Interviewer: What surface is the binder meant to cover?

Designer: A helical face of the cellobiose-specific IIA component of a PTS system from Bacilli, with both hydrophobic and charged side chains. All structures here are computed, so every effect on binding is a prediction rather than a measurement.

Interviewer: The target sequence is: MNSEQAIFEIIANAGDARDLTYQALDQVAEGNIEKAFELVEQAEKTMDQAHNAQTKLIQQEIQGEKVDGSLLMVHAQDHLMTAISEHQMVKRMLPIFKKLMKAEAK

The starting minibinder, 73 residues long, is: DESDRDEKLIAYTMFRRALTSELNVVTYAITIIFKLNGGGGNDAIDEIIEIVEEAIEIAEEILDEKMRELLDQ

The predicted pose of the binder on its target:
């Protein structure tokens, strides 16, 4: 996998993870807490793929291979950082929402 | 060195965007709480605030880690 392919893989997977994360919030708003947990789990797996691609680029650079430091690379890392932050917050918020929804149903 | 300064600007930009993303999630989460519970969600709001505070700390640690990876080249 060359660096350009890895950069696009980071962007695509980070974007997908971010989309799934916000879909989980949409499902909570609709009352579908179990679906929200499923979507967060899917986002986590997609996030792992983006992280793996980033790790490979770092290992290539450590081994002395030229890794492109372009604006596209910065953009890819920005997408991944954003996706990580949003996913972690939503993942930890879901149990709170679940508890709140159980209280409402009573 | 110009390279060092550029890397610091990139790290700062990434940190600010992470904070913006956290604010978006918090705003949506608060909206959901009001939708689900009207006015009785104070405990849930307190728990959300705690998560946000921890998420800020985690985002800062991730940013520092990425800065070290970029600078150790």
């Amino acid at each position: 996998m060359n660096s350009e392919q890895a950069i696009f893989e980071i962007i695509a997977n980070a974007g997908d993870a971010r989309d799934l994360t916000y879909q989980a919030l949409d499902q909570v708003a609709e009352g579908n807490i179990e679906k929200a947990f499923e979507l967060v789990e899917q986002a986590e797996k997609t996030m792992d793929q983006a992280h793996n691609a980033q790790t490979k680029l770092i290992q290539q650079e450590i081994q002395g291979e030229k890794v492109d430091g372009s604006l596209l690379m910065v953009h890819a890392q920005d997408h991944l950082m954003t996706a990580i932050s949003e996913h972690q917050m939503v993942k930890r918020m879901l149990p709170i929402f679940k508890k709140l929804m159980k209280a409402e149903a009573k | 060195d110009e390279s060092d300064r550029d890397e610091k600007l990139i790290a700062y930009t990434m940190f600010r965007r992470a904070l913006t993303s956290e604010l978006n999630v918090v705003t949506y989460a608060i909206t959901i709480i009001f939708k689900l519970n009207g006015g009785g969600g104070n405990d849930a709001i307190d728990e959300i605030i705690e998560i946000v505070e921890e998420a800020i700390e985690i985002a800062e640690e991730i940013l520092d880690e990425k800065m070290r990876e970029l600078l150790d080249q």

What does V25I do in the binder's first helix?

Designer: The starting design has no reliable placement on the target, so Val25 has no assignable partners. The modelled interaction stays about the same, and the start remains the incumbent, our best design so far. One extra carbon apparently changes little.

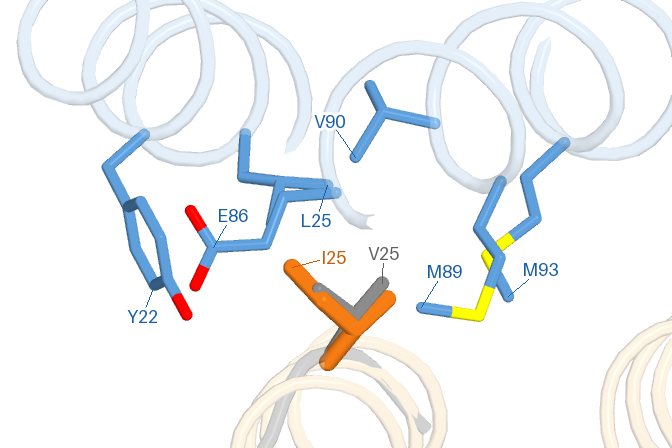
V25I near target Glu86, Met89 and Met93, with the old side chain gray, the new one orange and target residues blue. Only one of the repeated predictions is pictured each time, with dashes for its possible hydrogen bonds; a bond that most other predictions lack is treated as absent in the text.

Interviewer: How about Y28D, with A59G in the second helix?

Designer: Neither original residue has known contacts. The modelled interaction gets weaker, and the candidate also lacks a dependable pose. Losing an aromatic ring could matter, as could glycine loosening a helix.

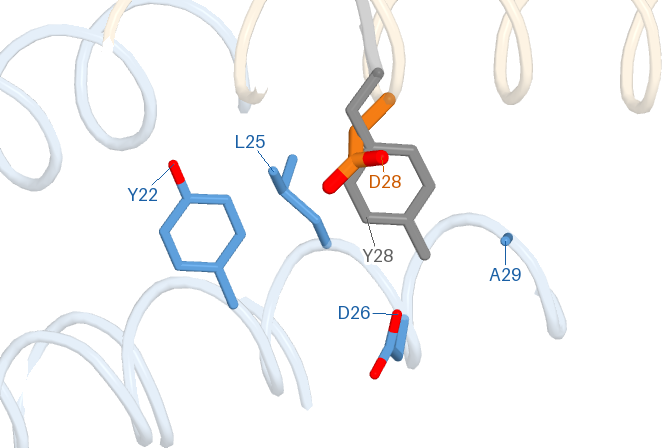
Y28D shown with target Tyr22, Leu25 and Asp26.

Interviewer: And A29M, with E47R and I48L in the second helix?

Designer: What the old side chains touch is uncertain. This leaves the modelled interaction essentially unchanged. A longer hydrophobic side chain, a reversed charge and shifted branching together still give no settled placement.

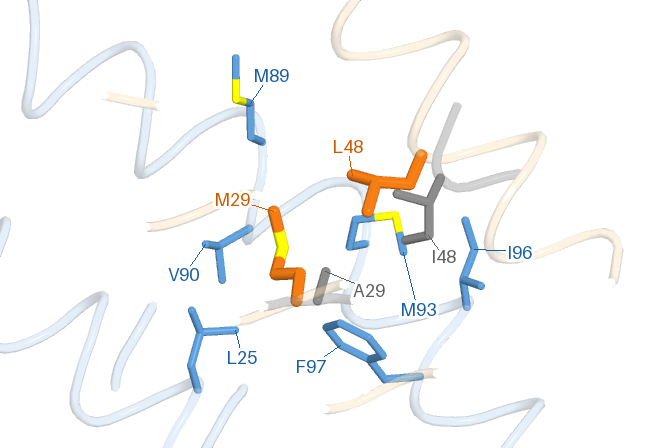
A29M and I48L beside target Met93, Ile96 and Phe97.

Interviewer: What about I32L in the first helix, plus E47D?

Designer: I can't assign partners to Ile32 or Glu47. Although both replacements are conservative, the modelled interaction weakens. Shape or reach may matter, but there is no trustworthy pose to show how.

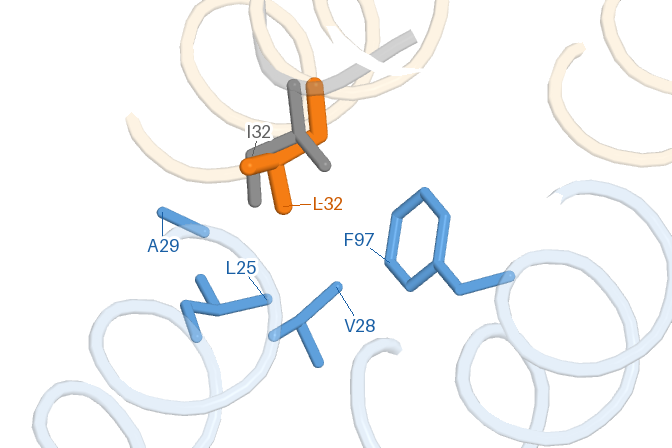
I32L among target Leu25, Val28, Ala29 and Phe97.

Interviewer: Suppose M14F, A29S, E47K and E54Q come together?

Designer: These positions span both helices, with contacts undetermined. The result is a weaker modelled interaction. With size, polarity and charge all changing and the binder still unplaced, no single cause stands out.

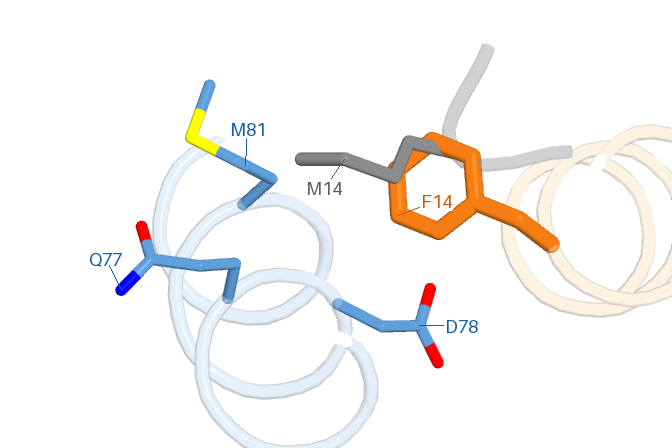
M14F alongside target Gln77, Asp78 and Met81.

Interviewer: How does A29G with E47S fare?

Designer: The binder's Ala29 and Glu47 have no established partners. Here the modelled interaction gets weaker, and the pose stays uncertain. Glycine and serine favor helices less than the residues they replace, which may contribute.

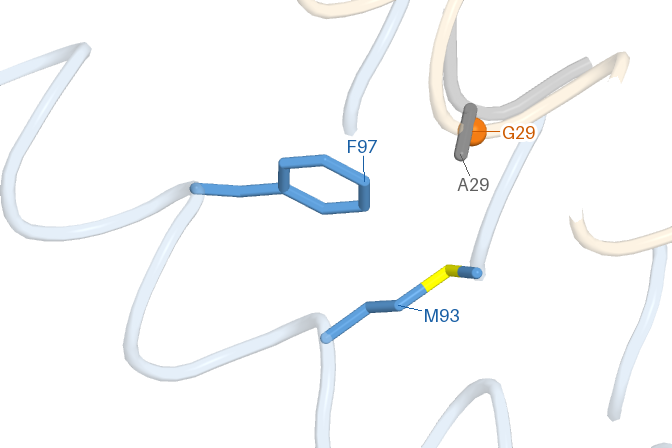
A29G next to target Met93 and Phe97.

Interviewer: What happens with R17Y, I32V and L70M?

Designer: Arg17 and Ile32 lie in the first helix and Leu70 in the second, none with dependable contacts. The modelled interaction weakens, and no clear placement emerges to explain why.

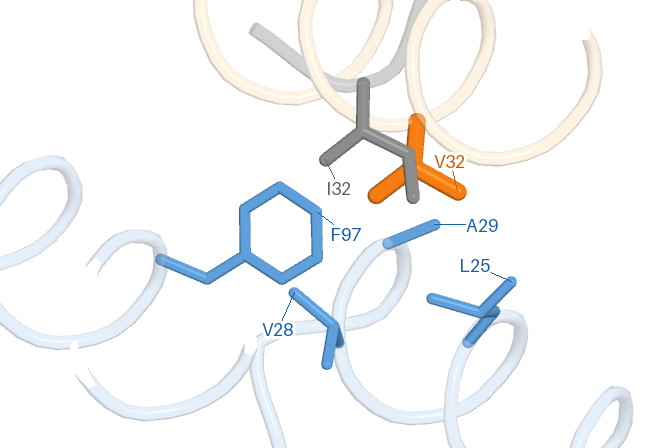
I32V with target Leu25, Val28, Ala29 and Phe97.

Interviewer: And I32Y alone?

Designer: Ile32's partners remain undefined. Tyrosine makes the modelled interaction weaker, again without a reliable pose. This isolates the position, suggesting that a bulky ring with a polar tip suits it less than isoleucine.

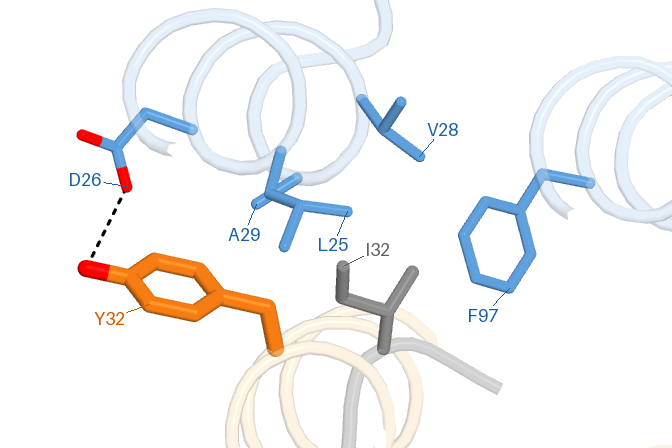
I32Y near target Leu25, Asp26 and Phe97.

Interviewer: What does E22I do?

Designer: Glu22 sits in the first helix, with no assignable contacts. The modelled interaction gets stronger, and this candidate becomes the incumbent. The binder now has a defined pose, with Ile22 against target Met89. Plausibly, a hydrophobic side chain can cover that methionine without the cost of burying a charge.

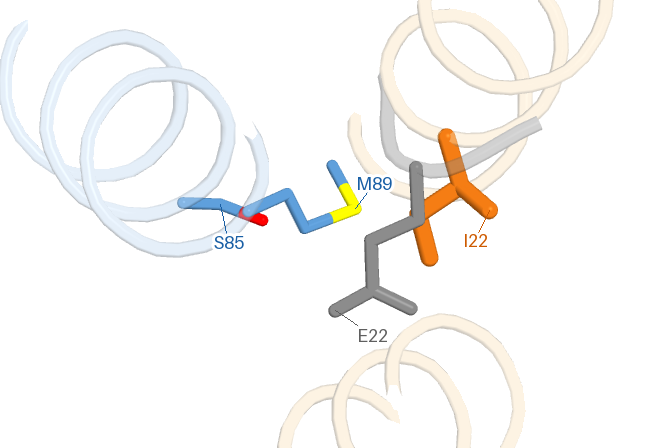
E22I beside target Ser85 and Met89.

Interviewer: From there, what about I22E, N24H and I51Q?

Designer: Ile22 touches target Met89, Asn24 grazes target Tyr22, and Ile51, in the second helix, rests against target Met89, Arg92 and Met93. The modelled interaction becomes far weaker, and the defined pose is lost. Making both isoleucines polar probably disrupts the packing around Met89, though the histidine may also contribute.

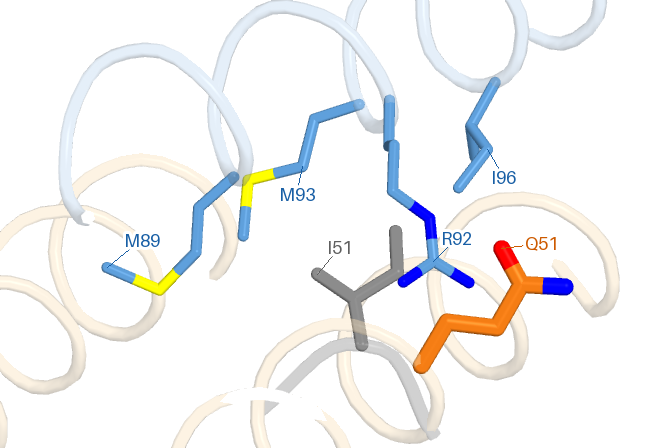
I51Q laid onto the earlier design's pose, with target Met89, Arg92 and Met93.

Interviewer: How about M14Y, I22L, Y28I and A44L?

Designer: Met14 contacts target Asp78, and Ile22 target Met89. Tyr28 lies against target Leu25 and Asp26, hydrogen bonding to the latter, while Ala44 just brushes target Ile96. Together the replacements greatly weaken the modelled interaction, leaving no reliable placement. Isoleucine cannot make tyrosine's hydrogen bond, which is one possible cause among several.

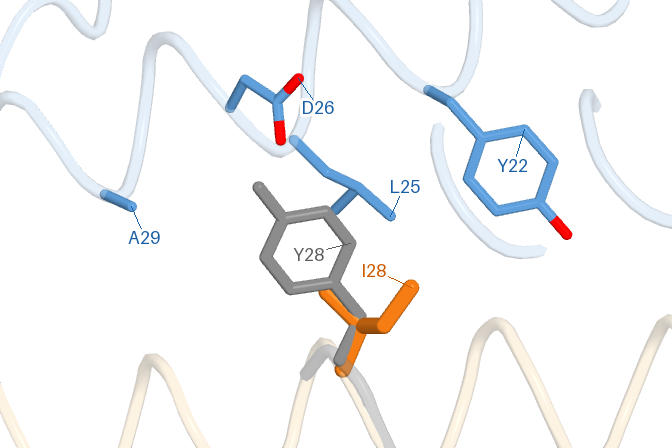
Y28I shown with target Tyr22, Leu25 and Asp26.

Interviewer: And M14Y paired with I51W?

Designer: Met14 meets target Asp78, and Ile51 covers target Met89, Arg92 and Met93. A much weaker modelled interaction follows, with no settled pose. The larger rings may crowd the interface, but their effects can't be separated.

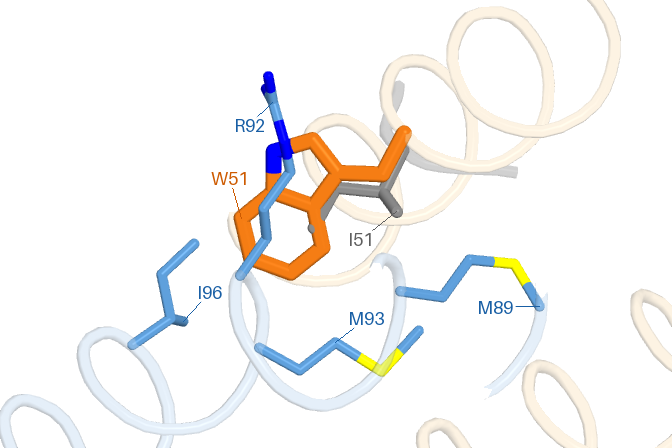
I51W among target Met89, Arg92, Met93 and Ile96.

Interviewer: What comes of I32F, I33Y, L36T and G41Q?

Designer: In the incumbent, Ile32 nestles among target Leu25, Val28, Ala29 and Phe97. Ile33 and Leu36 touch target Leu100, Leu36 also reaches target Met101, and Gly41 skims Leu100. The modelled interaction gets far weaker, and the placement becomes uncertain. Aromatic rings may fit these hydrophobic spaces poorly, and threonine offers less nonpolar surface than leucine.

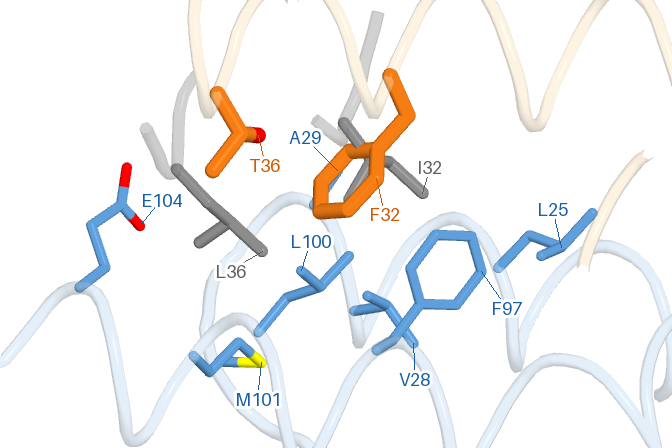
I32F and L36T with target Leu25, Phe97, Leu100 and Met101.

Interviewer: What about R17D and E47Q?

Designer: Arg17 forms a salt bridge with target Asp78. Glu47 forms one with target Lys99 and leans on target Ile96. The modelled interaction strengthens, so both replacements enter the incumbent. Gln47 keeps the Ile96 contact, but both bridges disappear, and Asp17 sits against Asp78, where like charges should repel. The contacts don't explain this gain.

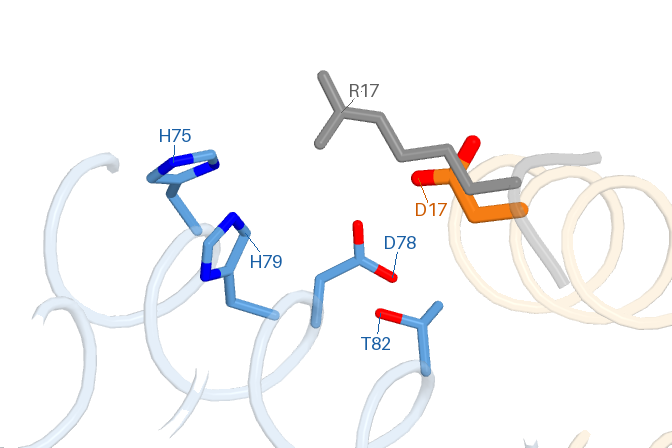
R17D near target His75, Asp78, His79 and Thr82.

Interviewer: How do M14Q, I33V, I48F and E54D fare?

Designer: Met14 now touches target Asp78 and Met81, Ile33 target Leu100, and Ile48 target Met93, while Glu54 pairs with target Arg92. This candidate gives a stronger modelled interaction and takes over as incumbent. Phe48 spans target Met93, Ile96 and Phe97. Val33 retains Leu100, Asp54 keeps the salt bridge, and Gln14 holds only Asp78. The ring's wider hydrophobic coverage is a plausible reason, though no candidate isolates it.

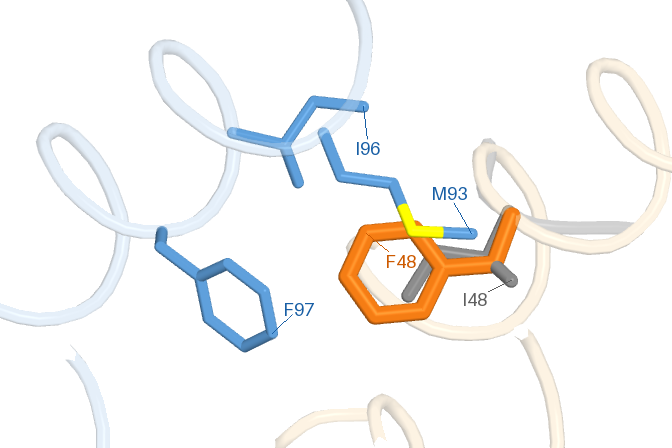
I48F beside target Met93, Ile96 and Phe97.

Interviewer: And L36E by itself?

Designer: Leu36, late in the first helix, rests on target Met101. The modelled interaction weakens sharply, and no dependable pose remains, so leucine stays. Glutamate probably sacrifices hydrophobic contact while bringing a negative charge near target Glu104.

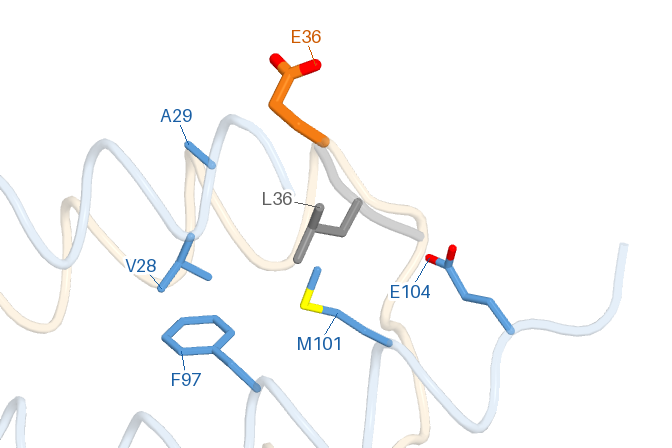
L36E laid onto the earlier design's pose, with target Phe97, Met101 and Glu104.

Interviewer: What do A18V, G38T and D46A do?

Designer: Ala18, in the first helix, lightly touches target Thr82. Gly38 in the loop and Asp46 in the second helix have no consistent partners. The modelled interaction gets stronger, and all three are kept. Val18 meets target Met81, as Gln14 now does too, Thr38 reaches target Glu104, and Ala46 still makes no steady contact. The added packing may help, but the credit belongs to the set.

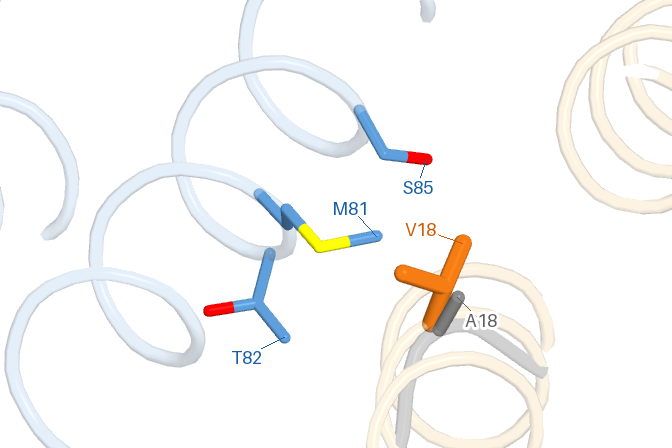
A18V alongside target Met81, Thr82 and Ser85.

Interviewer: Which design is best overall?

Designer: That last candidate, whose modelled interaction is far stronger than the start's, with a confidently predicted interface. It carries M14Q, R17D, A18V, E22I, I33V, G38T, D46A, E47Q, I48F and E54D.

Its sequence is: DESDRDEKLIAYTQFRDVLTSILNVVTYAITIVFKLNTGGGNDAIAQFIEIVEDAIEIAEEILDEKMRELLDQ

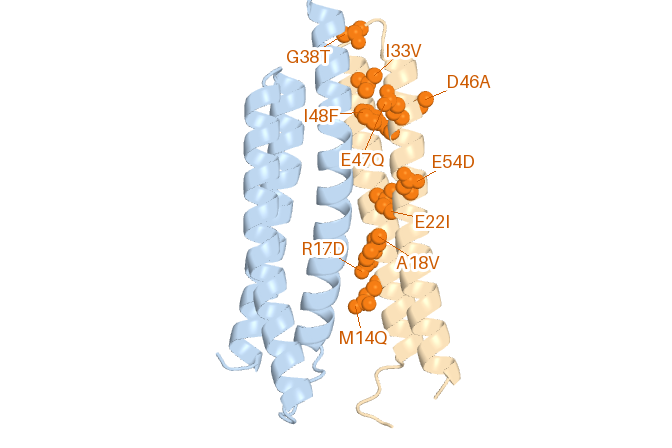
The whole final complex, with the target pale blue, the binder pale orange and side chains that differ from the start as orange spheres.

Interviewer: So what does this target want from a binder?

Designer: The predictions favor hydrophobic coverage of target Met89, Met93, Ile96 and Phe97, supplied by binder Ile22, Val25, Ala29, Phe48, Ile51 and Ala55. Isoleucine over glutamate at position 22 is the clearest lesson, being the only gain from a lone replacement. Binder Ile32 extends that coverage to target Leu25, Val28 and Ala29, while valines at 18 and 33 meet target Met81 and Leu100.

Polar contacts surround this core. Binder Ser21 hydrogen bonds to target Arg18 and Glu86, Tyr28 to target Asp26, and Lys35 to the backbone of target Ala29. Binder Asp54 forms a salt bridge with target Arg92.

The predictions disfavor glutamate at binder positions 22 and 36, and tyrosine at 32. More tentatively, since those replacements come in groups, they disfavor other substitutes for Ile32, losing Tyr28, and glutamine or tryptophan at 51. Not every salt bridge needs preserving, as the modelled interaction strengthens in a candidate that gives up those at binder positions 17 and 47.